An acidic protein surface poses a chemical problem: its carboxylates are comfortable in water, and a binder that covers them must replace that solvation while also fitting any nonpolar side chains between them. The target here, a barstar domain-containing protein from Gallionellaceae, offered such a mixed, largely helical surface to a nanobody. All structures and binding effects described here were computed, not measured.

Target sequence, possibly one domain of the protein: MSGLCARLMKVSEAGVYRLNCSLDDLLNSADVNGFAVFEAKLPQGATKGEVLAELARVIKAPDWFGSNWDALIDSLCDLSWRPAPGYILLLSGDAPAKEELHEIFEAVVIFWKTQGRPFWIFYI

Starting nanobody: EVQLVESGGGVVQPGGSLRLSCVASRITDSSRLMAWYRQTPGNQRDWLATITRRGRPQYADSVKGRFTVSRDNAKNTVYLQMNSLRPEDTALYYCRDIVRNYWGQGTLVTVSS

Residues are numbered sequentially along each chain, not by an antibody scheme. At the start, the binder's CDR1 and CDR2 arginines faced the target's Asp70, Asp74, Asp78 and Glu100, while other side chains rested on target Ile73, Ala107, Ile110 and Phe111. Each step made replacements in the reference, the best design so far, and was compared with it.

## Step 1: R96Q

R96Q in the binder left predicted binding about as it was. Arg96, in CDR3, only grazed target Ile110, and glutamine made no lasting contact, so there was apparently little to lose. The starting design remained the reference.

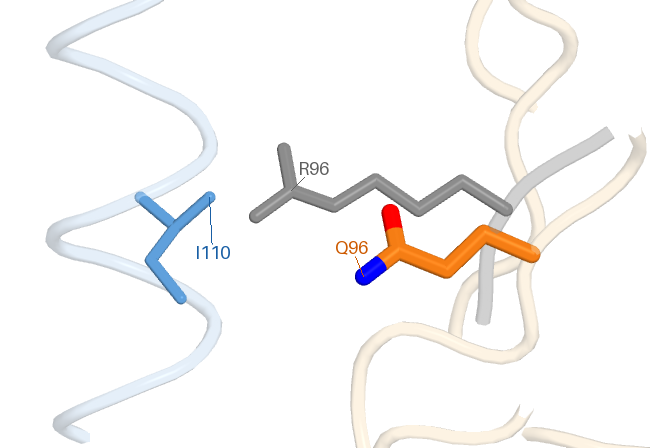
R96Q near target Ile110, with the old side chain gray, the new one orange and target residues blue. The close-ups each come from a single predicted structure, whose polar contacts are dashed; some don't hold up in repeat predictions, and the text doesn't count them.

## Step 2: Q58N/R100K

For the Q58N/R100K variant, predicted affinity improved greatly. In CDR2, Asn58 lay against target Phe111 as glutamine had. In CDR3, Arg100 had lacked a steady partner, whereas Lys100 packed against target Glu103 and formed a salt bridge with it. Binder Val99 also reached Glu103, and binder Arg56 traded packing on target Asp74 for a hydrogen bond to the target's Cys77 backbone. The new ion pair was a plausible cause, but this step could not separate the replacements. Both entered the reference.

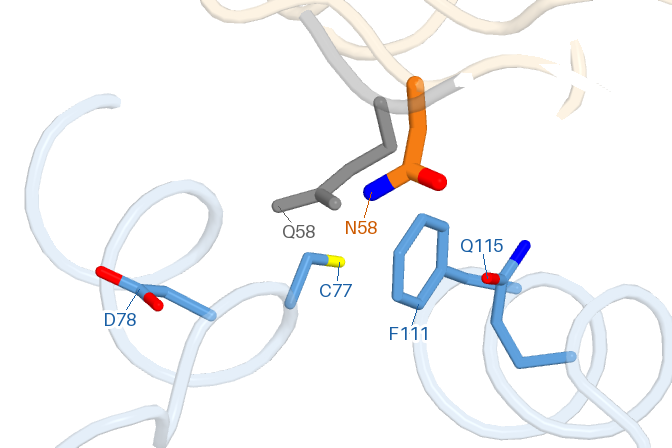
Q58N with target Cys77, Asp78, Phe111 and Gln115.

## Step 3: R96D

R96D was worth a look because it severely impaired predicted binding. Arginine's faint touch on target Ile110 gave way to a complex that could not be modelled with confidence, leaving no contacts to interpret. Since neutral glutamine had been tolerated, adding negative charge near an acidic target may have been the trouble. It was discarded.

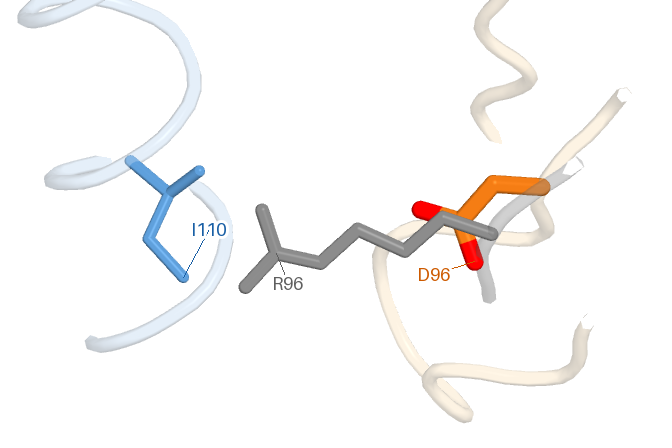
R96D near target Ile110.

## Step 4: I98L

I98L in the binder's CDR3 strengthened predicted binding. Isoleucine had touched target Ala107 and Ile110; leucine kept only Ile110, while binder Leu33 in CDR1 gained packing on target Ile73. Moving the side chain's branch point may have let neighboring nonpolar groups settle better. Leu98 was carried forward.

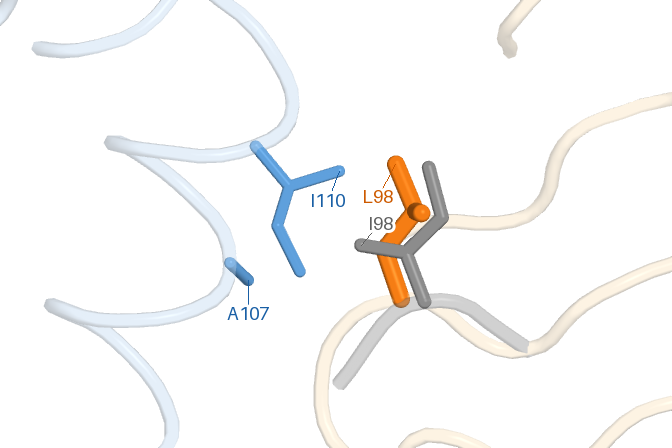
I98L with target Ala107 and Ile110.

## Step 5: R32K/V99L

For the R32K/V99L variant, computed affinity declined sharply. In CDR1, Arg32 had packed on target Trp69 and Ile73 and paired with Asp70. Lysine kept Ile73 but paired with Glu103 instead. Leu99 retained valine's contact with target Glu103 and exchanged Ala107 for Glu106, while binder Leu33 shifted from target Ile73 to Phe111. Conservative replacements thus rearranged several contacts, though neither could be blamed alone. The reference stood.

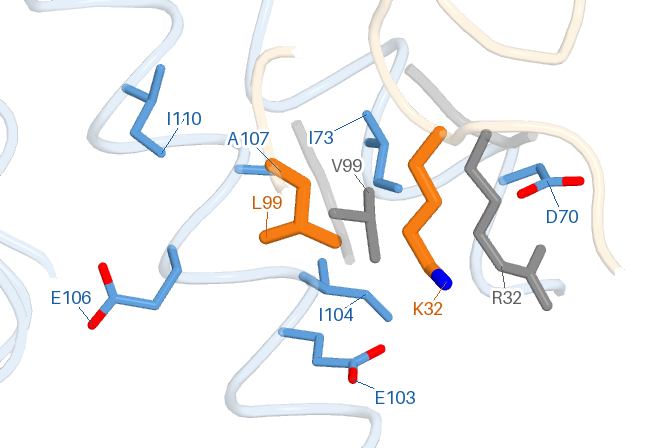
R32K/V99L with target residues including Asp70, Ile73, Glu103, Glu106 and Ala107.

## Step 6: R32Y/L98I

R32Y/L98I merited attention because it markedly impaired predicted binding. Tyr32 lay against target Trp69, Asp70, Ile73 and Ile104, but could not reproduce arginine's salt bridge to Asp70. Ile98 regained target Ala107, and binder Leu33 lost target Ile73. The pair both removed an ion pair and undid step 4, so either could have contributed. Neither was kept.

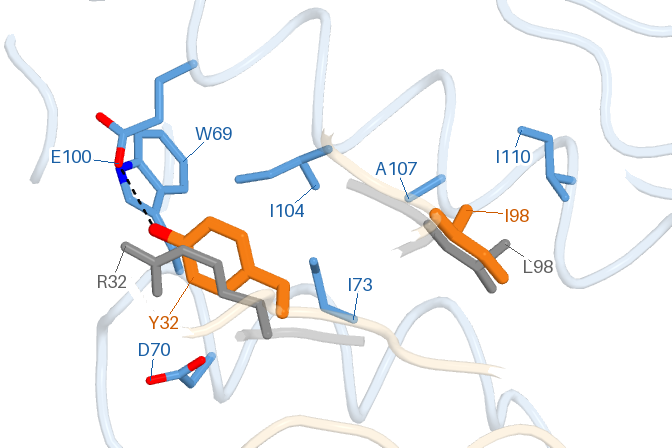
R32Y/L98I with target residues including Trp69, Asp70, Ile73, Ala107 and Ile110.

## Step 7: T52N/V99R

T52N/V99R in the binder greatly weakened predicted binding. Thr52, in CDR2, had packed against and hydrogen-bonded to target Asp74, which asparagine hardly reached. Arg99 gave up valine's packing on target Glu103 and Ala107 for contact with Ile73 and salt bridges to Asp70 and Glu103. Meanwhile, binder Arg32 lost target Trp69 and Ile73, and binder Arg53 switched its salt bridge from target Asp70 to Asp74. The extra arginine may have displaced established partners, but the lost hydrogen bond was also suspect. The pair was dropped.

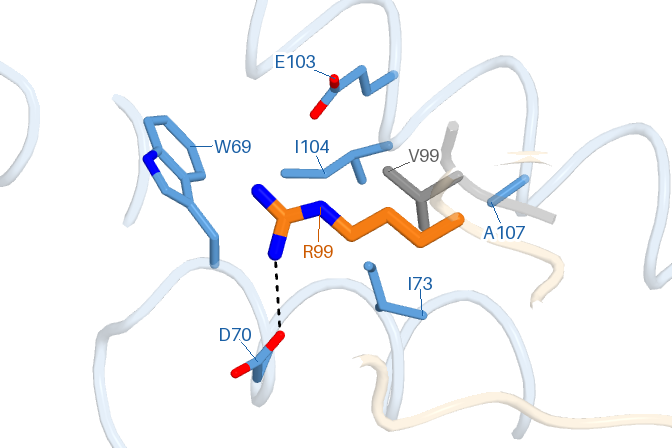
V99R with target residues including Asp70, Ile73, Glu103 and Ala107.

## Step 8: K100I

For the K100I variant, predicted affinity declined. Lysine's packing and salt bridge with target Glu103 disappeared, and isoleucine found no stable partner. A short, uncharged side chain presumably had little to offer that carboxylate. Lys100 stayed.

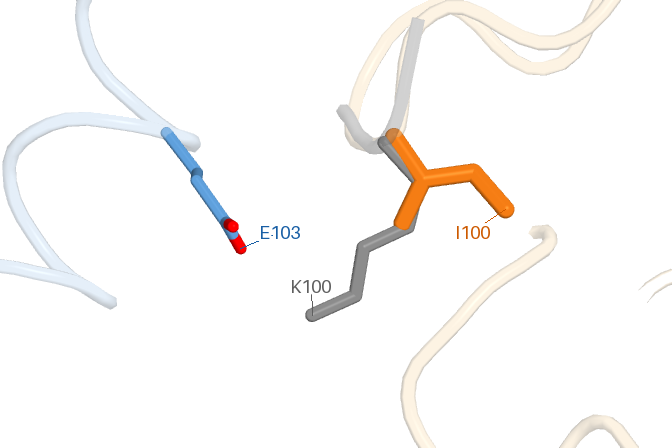
K100I near target Glu103.

## Step 9: R56A/N58W

R56A/N58W was notable because it strongly impaired predicted binding. Arg56, in CDR2, had packed and paired with target Asp78 and hydrogen-bonded to the Cys77 backbone; alanine did none of this. Trp58 kept asparagine's contact with target Phe111 and spread onto Cys77 and Asp78. Its ring supplied no positive charge, which may explain why broader coverage did not compensate, although the bulk itself could have hurt. The reference was unchanged.

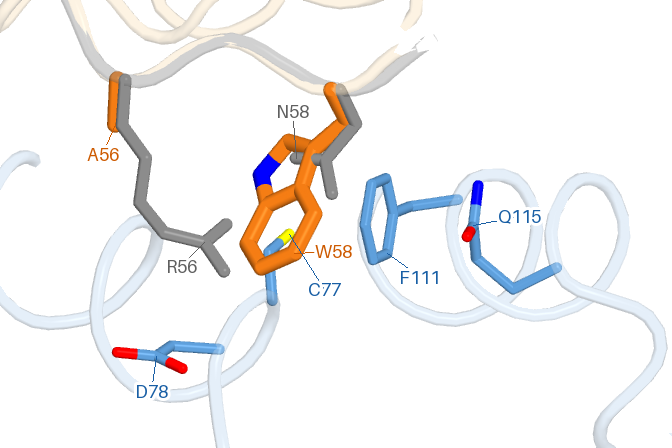
R56A/N58W with target Cys77, Asp78, Phe111 and Gln115.

## Step 10: R54G

R54G in the binder's CDR2 weakened predicted binding substantially. Arginine had rested against target Trp64, Asp70 and Asp74, forming a salt bridge with the last. Glycine merely brushed Asp74. Lost charge and packing probably both mattered, and glycine may also have loosened the loop. Arg54 was retained.

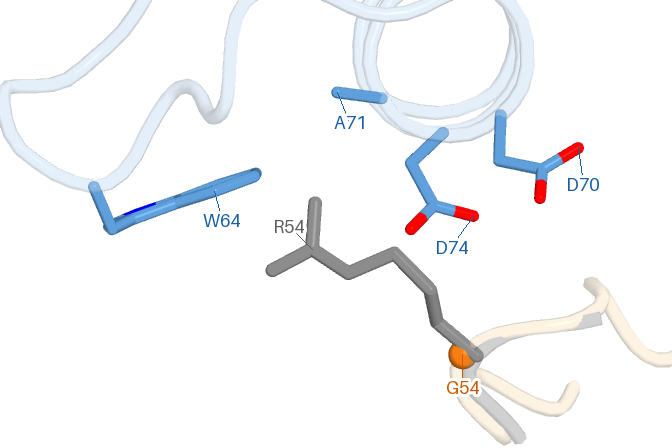
R54G with target Trp64, Asp70, Ala71 and Asp74.

## Step 11: P57T

For the P57T variant, computed affinity improved. Neither proline nor threonine at this CDR2 position touched the target steadily, so the contacts did not explain the gain. Removing proline's backbone constraint might have helped the loop. Thr57 joined the reference.

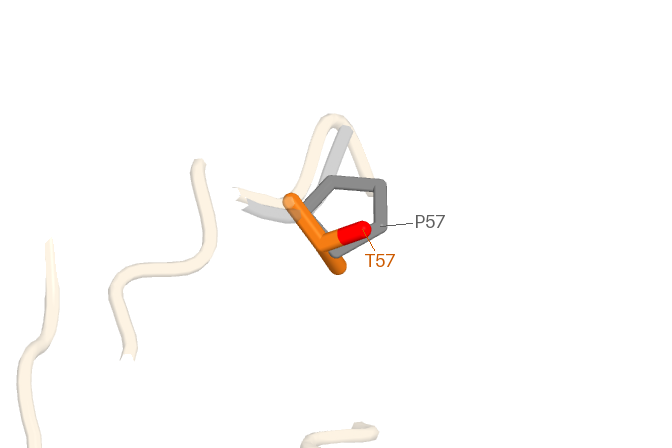
P57T, with no target residue close enough to be drawn.

## Step 12: R56E

R56E deserved a look because it severely impaired predicted binding. Arginine's salt bridge to target Asp78 became a close approach between negative charges. Binder Thr52 also lost its hold on target Asp74, and binder Arg54 its packing on target Asp70, suggesting that repulsion disturbed the whole loop. New contacts from binder Arg54 and Asn58 to target Trp64 and Gln115, respectively, did not compensate. It was set aside.

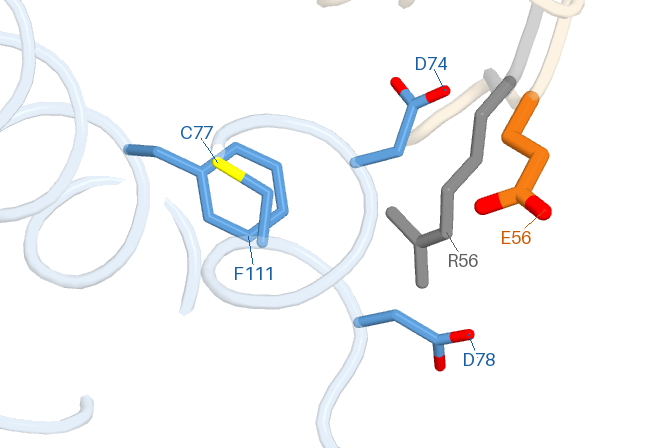
R56E with target Asp74, Cys77, Asp78 and Phe111.

## Step 13: R56G

R56G in the binder weakened predicted binding. Glycine lost arginine's packing and salt bridge with target Asp78 and made no steady contact. The penalty was milder than glutamate's, consistent with removing an attraction without adding a repulsion. Arg56 remained.

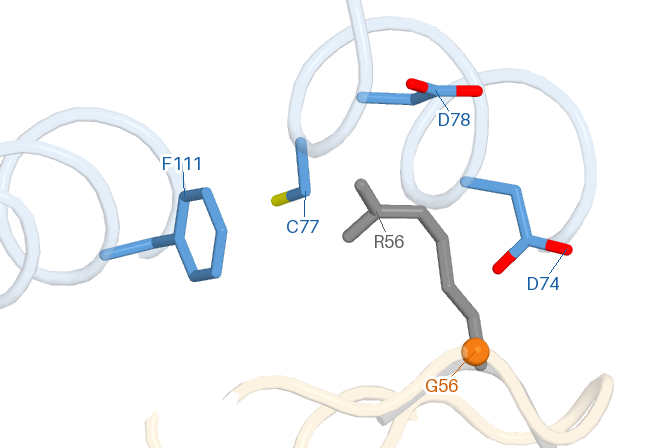
R56G with target Asp74, Cys77, Asp78 and Phe111.

## Step 14: T50S

For the T50S variant, predicted affinity held roughly steady. Threonine, in CDR2, had packed on target Phe111, which serine scarcely touched. The missing methyl group apparently contributed little. The reference kept Thr50.

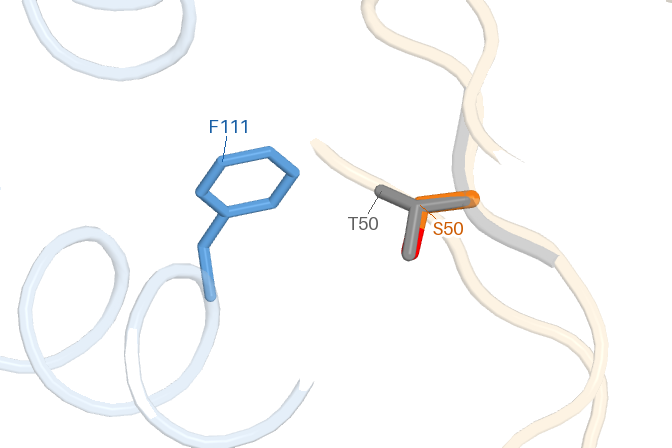
T50S near target Phe111.

## Step 15: K100R

K100R was of interest because it greatly impaired predicted binding. Despite sharing lysine's charge, arginine did not maintain its contact with target Glu103. Binder Leu33 and Arg96 also lost their packing on target Ile73 and Ile110, respectively. This lone reversal suggested that Lys100 had contributed to the gain in step 2, perhaps because its compact amine fitted where a broad guanidinium did not. Lysine was kept.

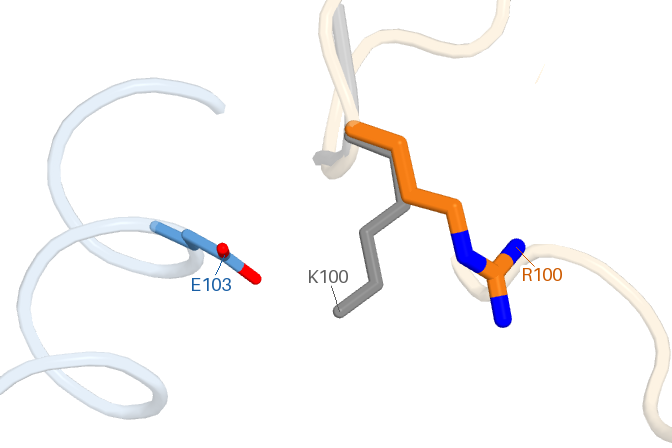
K100R near target Glu103.

## Step 16: R96K

R96K in the binder weakened predicted binding. In this reference Arg96 packed on target Ile110, and lysine lost that contact, so positive charge alone seemed insufficient. Glutamine had been tolerated earlier, but when arginine only grazed Ile110; the position's importance may have depended on its surroundings. The reference stood.

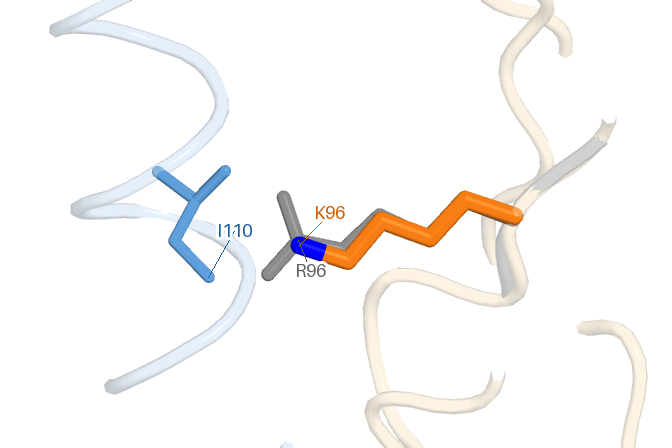
R96K near target Ile110.

## The resulting design

The best design came from step 11 and carried P57T/Q58N/I98L/R100K. Its interface was modelled with confidence, and its predicted binding was far better than that of the starting nanobody.

Final nanobody: EVQLVESGGGVVQPGGSLRLSCVASRITDSSRLMAWYRQTPGNQRDWLATITRRGRTNYADSVKGRFTVSRDNAKNTVYLQMNSLRPEDTALYYCRDLVKNYWGQGTLVTVSS

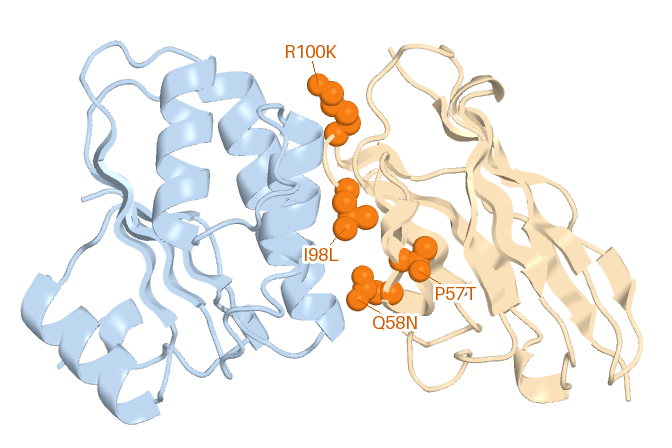
The final complex, with the target pale blue, the binder pale orange and side chains that differ from the start as orange spheres.

The predictions favored positive side chains matched to particular target carboxylates: binder Arg54 at Asp74, Arg56 at Asp78, and lysine specifically at position 100 for Glu103. Binder Arg32 paired with target Asp70 and Glu100, Arg53 with Asp70, and Thr52 hydrogen-bonded to Asp74, although none of these three was tested alone.

For the target's nonpolar patch of Ile73, Ala107 and Ile110, the modelled interface used binder Leu33, Leu98 and Val99, with leucine preferred to isoleucine at 98 and Arg96 alongside. Binder position 50 accepted threonine or serine beside target Phe111, and position 57 favored threonine over proline without touching the target.

The predictions argued against acidic side chains at binder positions 56 and 96, stripping the arginines from 54 or 56, and treating lysine and arginine as interchangeable. They favored preserving well-placed ion pairs and their neighboring packing over simply adding charge or bulk.